# Fitting a helical minibinder to a cystatin-B-like protein

A tryptophan sits in a loop of this target, a cystatin-B-like protein from Pelobates, offering a broad aromatic ring for a binder to lean against. The starting design, a 68-residue helical minibinder, lay across that loop and its surroundings.

Target sequence: MSVNRQDSRVFGSLHMAQIYPIDLTRHPSPFHGGWNPLQPSNDEIQRMCNAVRNEVQIYERRIFQVFRAVQYRTQVLSWTTHFIKVYVGGNEFVHVKVHKDIEKNVHLICYVSGKTGSAPIMYF

Starting binder: SIKEFKEEVKRLIEQLKKKPRSPEVQQALSFLSDLLVLLNKLDDDEDPGYYRRQFEKVKKEIEELINQ

All structures and binding outcomes here are computed predictions, and none was measured in the laboratory.

That tryptophan is W79. The binder's second helix ran past it, reaching the target's F31 in another loop and K97, H99, H107 and I109 on the strands. The third helix lay against the target's L77, S78, W79 and F31. Both chains have an F31, so its owner is always specified.

A script chose the replacements. Each candidate was built on, and compared with, the best design so far, called the template.

## 1. E24L/Y51A

Judged against the template, E24L/Y51A conferred greatly diminished predicted binding. No reliable pose emerged. The binder's E24 had only grazed the target's P28, P30 and F31, while its Y51 had rested on W79. Alanine cannot replace an aromatic ring's surface, which may explain the loss, though E24L could also have contributed.

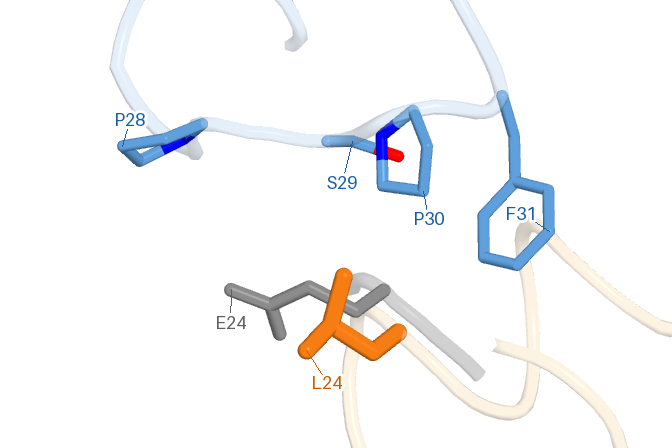
E24L beside the target's P28, S29, P30 and F31, with the old side chain gray, the new one orange and target residues blue. In every panel, a dashed line is a polar contact in that particular model; the description keeps to bonds found in a majority of the models.

## 2. D47L

With D47L in place, the modelled binder held the target about as well as before. This binder loop position had made no steady contact. Leucine reached the target's D101 and I102, and the binder's Y51 gained a hydrogen bond to H99. The extra contacts brought no clear benefit, and D47 stayed.

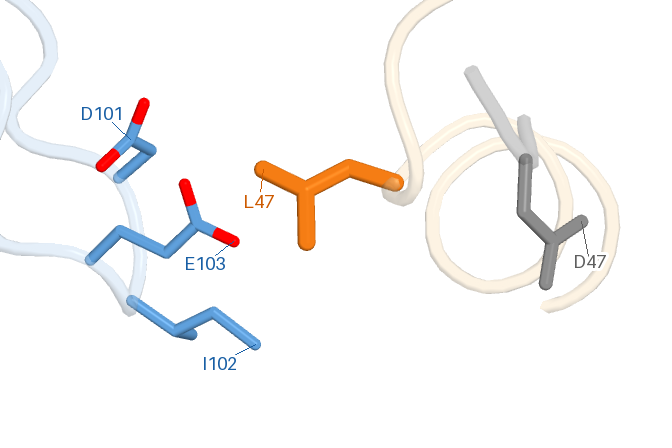
D47L near the target's D101, I102 and E103, with the old binder laid onto the new pose.

## 3. E24D/K41E/E61Q

Adding E24D/K41E/E61Q made predicted binding far weaker. The candidate had no dependable pose. It shortened the binder's E24, reversed the charge of K41, which had lain against the target's H107, and neutralized E61, which had touched the target's F31. Any of these could have mattered, and all were dropped.

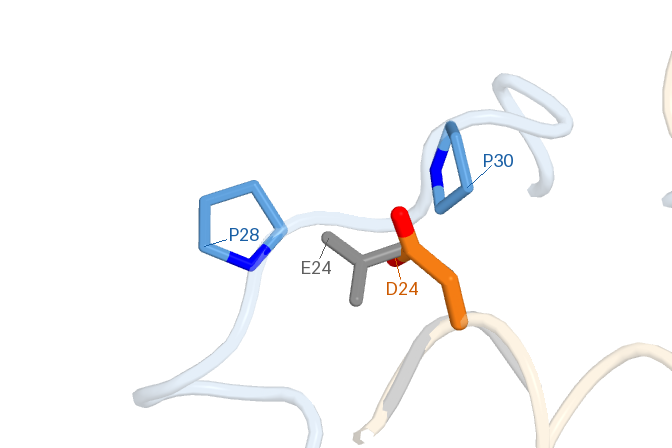
E24D near the target's P28 and P30, with the variant laid onto the earlier design's pose.

## 4. L29I/Q54G

L29I/Q54G yielded a tighter binder in the prediction. On the second helix, isoleucine gave up leucine's contact with the target's A17. On the third, Q54 had lain against the target's S78 and W79, whereas glycine hydrogen-bonded to S78 through its backbone.

Elsewhere, the binder's Y50 settled on W79, Y51 hydrogen-bonded to H99 and R21 met Y20, while L38 left W79. Removing a side chain may have let the helix approach the target's loop more closely, although neither replacement was tested alone. This candidate became the template.

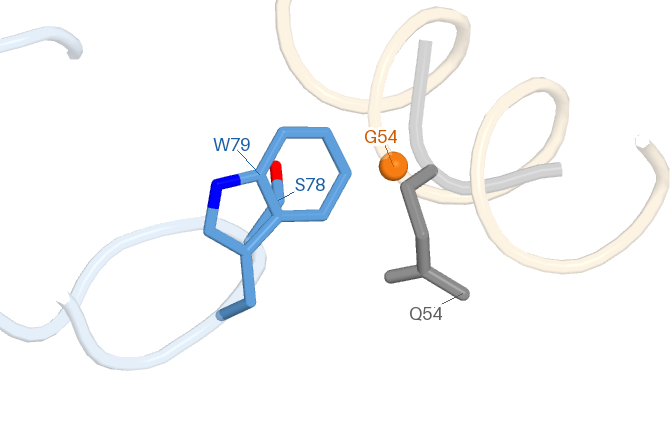
Q54G beside the target's S78 and W79.

## 5. F31R/K57Y/L65F

According to the prediction, F31R/K57Y/L65F bound worse than the template. The binder's F31 had nestled against the target's L77, S78 and W79. Arginine kept L77, touched the target's F31 and hydrogen-bonded to the backbone of H32, but lost S78 and W79.

On the third helix, Y57 reached the target's H32 and F65 lay on its F31, where the old residues had made only glancing contacts. Plausibly, these gains could not offset trading a ring for a charge in a greasy patch. The template stood.

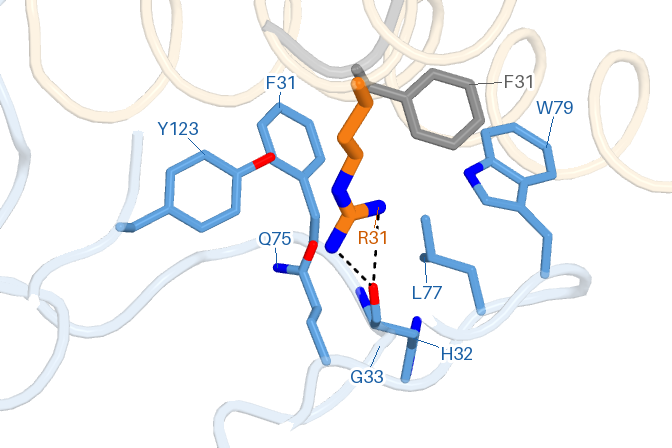
F31R among the target's F31, H32, G33, Q75, L77, W79 and Y123.

## 6. A28S

Set against the template, A28S conferred improved predicted binding. Alanine, on the second helix, had pressed against the target's F31. Serine merely brushed it, and the binder's Q27 lost contact with that ring too. These contacts did not explain the gain, but the lone replacement earned the credit and was carried forward.

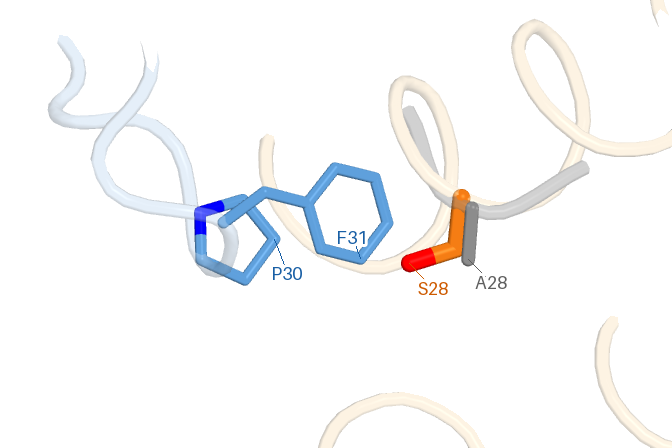
A28S beside the target's P30 and F31.

## 7. E24V/Q27D/L35M

With E24V/Q27D/L35M in place, the binder was expected to bind far worse. The binder's Q27 had hydrogen-bonded to the target's S29 and touched L24 and Y123. The shorter aspartate kept Y123 but bonded to the backbone of the target's F31 instead. V24 moved from the target's P30 to its F31, M35 leaned harder on W79, and R21 left Y20. Losing the S29 bond or crowding W79 might have been responsible, and nothing was kept.

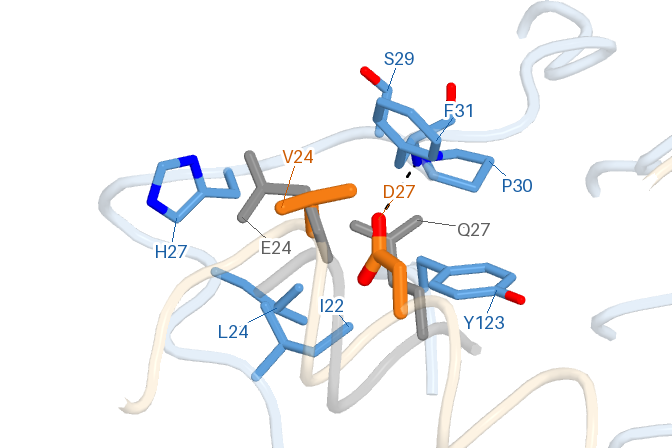
Q27D and E24V with the target's I22, L24, H27, S29, P30, F31 and Y123.

## 8. Q26L/L65M

Adding Q26L/L65M left predicted binding about the same. The binder's Q26 had skimmed the target's Y20 and I22, whereas leucine lay against M16. Methionine reached the target's P30 from position 65, which had lacked a steady partner. More hydrophobic contact at these edges seemed to buy little, so the template remained.

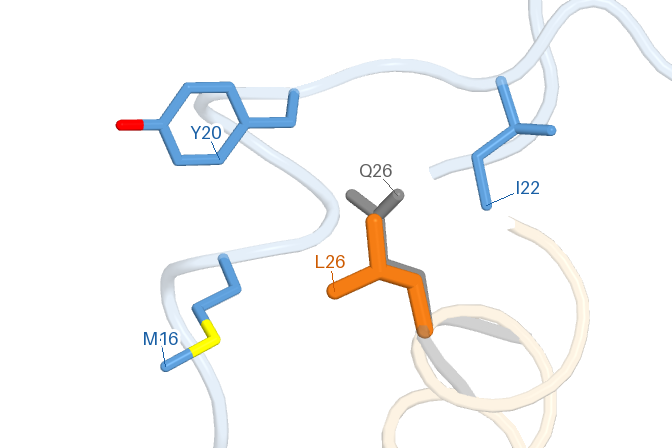
Q26L near the target's M16, Y20 and I22.

## 9. E46K

E46K yielded a binder roughly equivalent to the template in the model. Neither side chain made steady contact from this binder loop, which probably explains why reversing the charge mattered so little. E46 stayed.

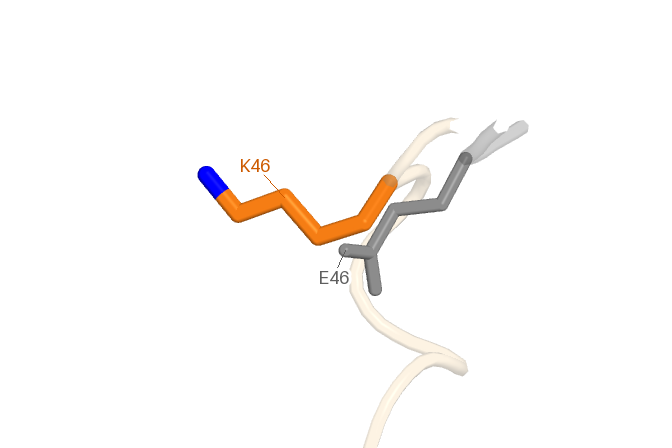
E46K, with no target residue close enough to be drawn.

## 10. S28T/G54L

The prediction had S28T/G54L binding far worse than the template. Threonine restored a firmer contact with the target's F31. Leucine lay against S78 and W79, replacing glycine's backbone hydrogen bond. The binder's L38 returned to W79 and K41 bonded to the backbone of L108, but Y50 lost W79.

This partly reversed the rearrangement in candidate 4, suggesting that bulk at position 54 held the helix away from the loop. S28T may have shared the blame, and both were discarded.

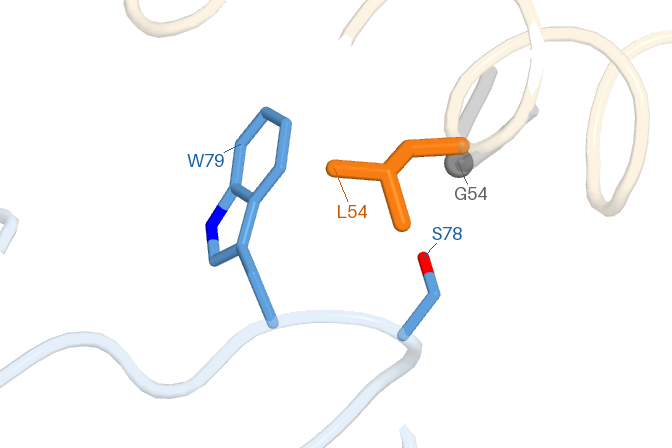
G54L beside the target's S78 and W79.

## 11. R21K/E61R

Relative to the template, R21K/E61R conferred no real change in predicted binding. In a binder loop, lysine only grazed the target's Y20, on which arginine had rested. On the third helix, R61 brushed P30, where glutamate had lain against the target's F31. Both contacts appeared dispensable, but with no gain the template was retained.

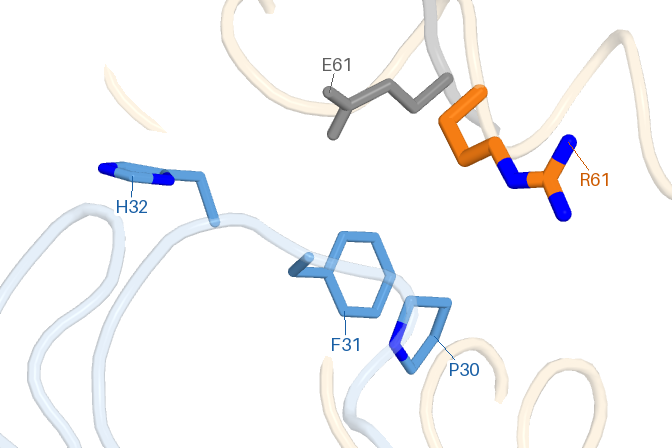
E61R near the target's P30, F31 and H32.

## 12. R21M/L35F

With R21M/L35F in place, modelled binding was far worse. The pose shifted, methionine lost the contact with the target's Y20, and phenylalanine pressed on W79 where leucine had scarcely reached. Since weakening the Y20 contact had been tolerated in candidate 11, crowding at W79 seemed the likelier cause, though it was not isolated. Neither replacement survived.

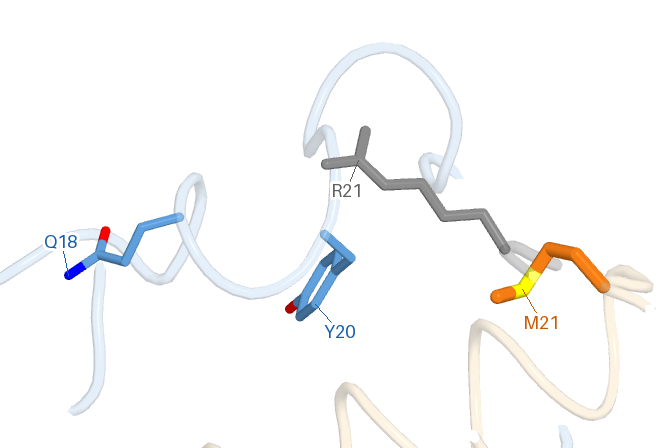
R21M near the target's Q18 and Y20.

## 13. D34A

Adding D34A made predicted binding weaker. Midway along the second helix, aspartate had formed a salt bridge with the target's K97 and touched I109. Without it, the binder took a different pose, with alanine against the target's N54. The charge pair probably helped fix the helix on the strands, and D34 was kept.

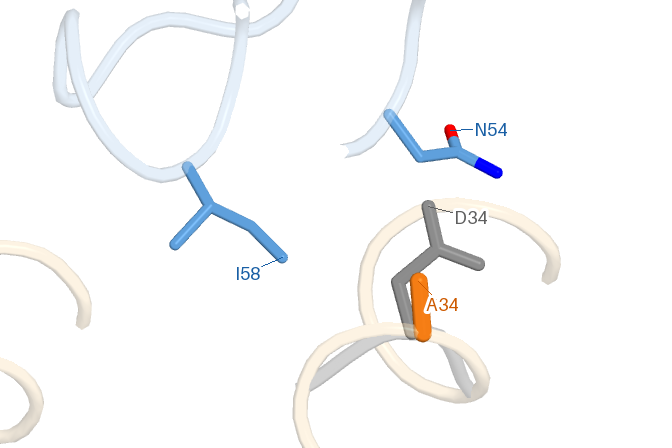
D34A near the target's N54 and I58, with the old binder laid onto the new pose.

## 14. Q27E

Q27E yielded a binder that was predicted to roughly match the template. Glutamate has the same reach as glutamine, and it preserved the hydrogen bond to the target's S29 and the contact with Y123, while losing L24. The added charge made no evident difference, and the template was unchanged.

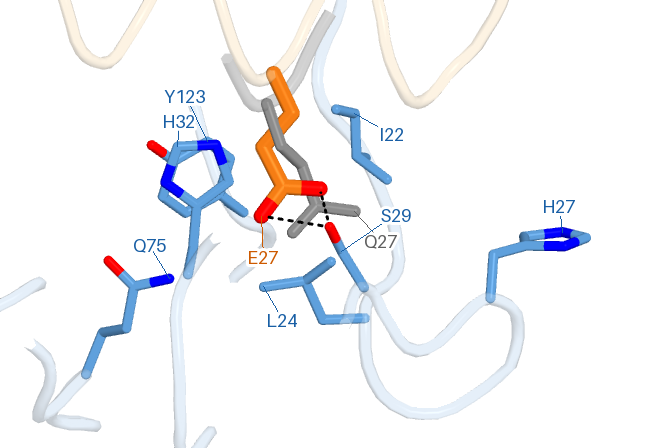
Q27E among the target's I22, L24, H27, S29, H32, Q75 and Y123.

## 15. E24N/L35N/L38R

According to the prediction, E24N/L35N/L38R bound far worse than the template. No convincing pose was found. The binder's E24 had rested on the target's P30, L35 at the edge of W79, and L38 against H99, H107 and I109. Putting polar and charged groups in place of two interface leucines may have been costly, though E24N was also a suspect. All three were set aside.

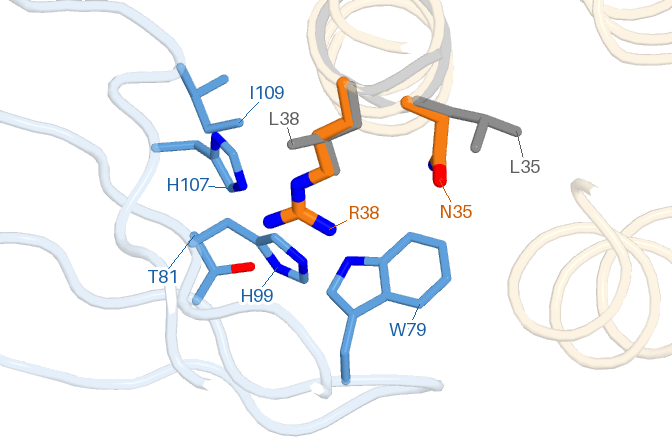
L38R and L35N near the target's W79, T81, H99, H107 and I109, with the variant laid onto the earlier design's pose.

## 16. Q27E/S30N/L65I

Judged against the template, Q27E/S30N/L65I conferred improved predicted binding. The binder's E27 kept the hydrogen bond to the target's S29, added one to Q75, and touched the target's F31 and Y123. N30 stayed against Y123 but gave up serine's hydrogen bond to K97. I65 reached P30, which leucine had not steadily done.

Q27E alone had been neutral, so the gain apparently needed at least one of its companions. All three were carried forward.

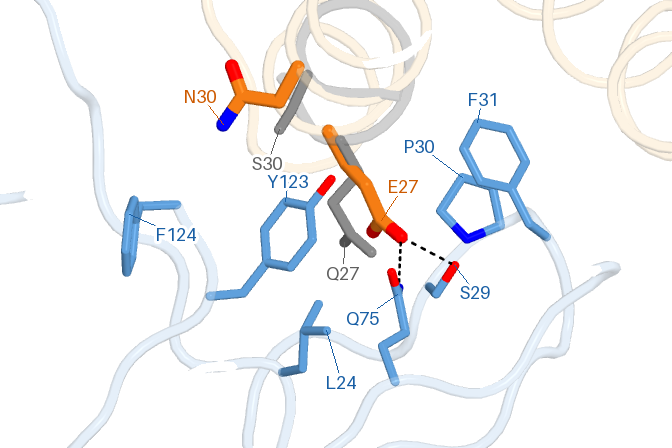
Q27E and S30N with the target's L24, S29, P30, F31, Q75, Y123 and F124.

## What the target wants from a binder

Candidate 16 was the best overall, carrying Q27E/A28S/L29I/S30N/Q54G/L65I. It was predicted to bind far better than the start, with a confidently modelled interface.

Final binder: SIKEFKEEVKRLIEQLKKKPRSPEVQESINFLSDLLVLLNKLDDDEDPGYYRRGFEKVKKEIEEIINQ

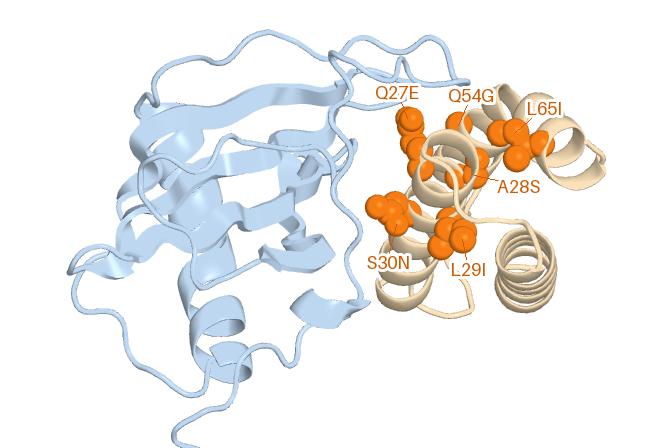
The final complex, with the target pale blue, the binder pale orange and side chains that differ from the start as orange spheres.

The predictions favored aromatic rings around the target's W79, supplied by the binder's F31, Y50 and Y51, with glycine at 54 bonding to S78 through its backbone. On the strands, they favored an acidic D34 paired with the target's K97 and a hydrophobic L38 against H99, H107 and I109. Along the target's S29 to F31 loop, the preferred set was glutamate at 27, serine at 28, asparagine at 30 and isoleucine at 65, with V58 and I62 covering the target's F31. Only D34 and S28 showed their worth through single replacements.

The predictions argued against removing the acid at 34 and, less directly, against bulk at 54, losing the rings at 31 or 51, or a charge at 38. Every candidate that replaced the binder's E24 or L35 fared far worse, though always with other changes, so both looked safer left alone. Changes at binder loop positions 46 and 47 made little difference, and extra contacts alone were no guarantee of better predicted binding.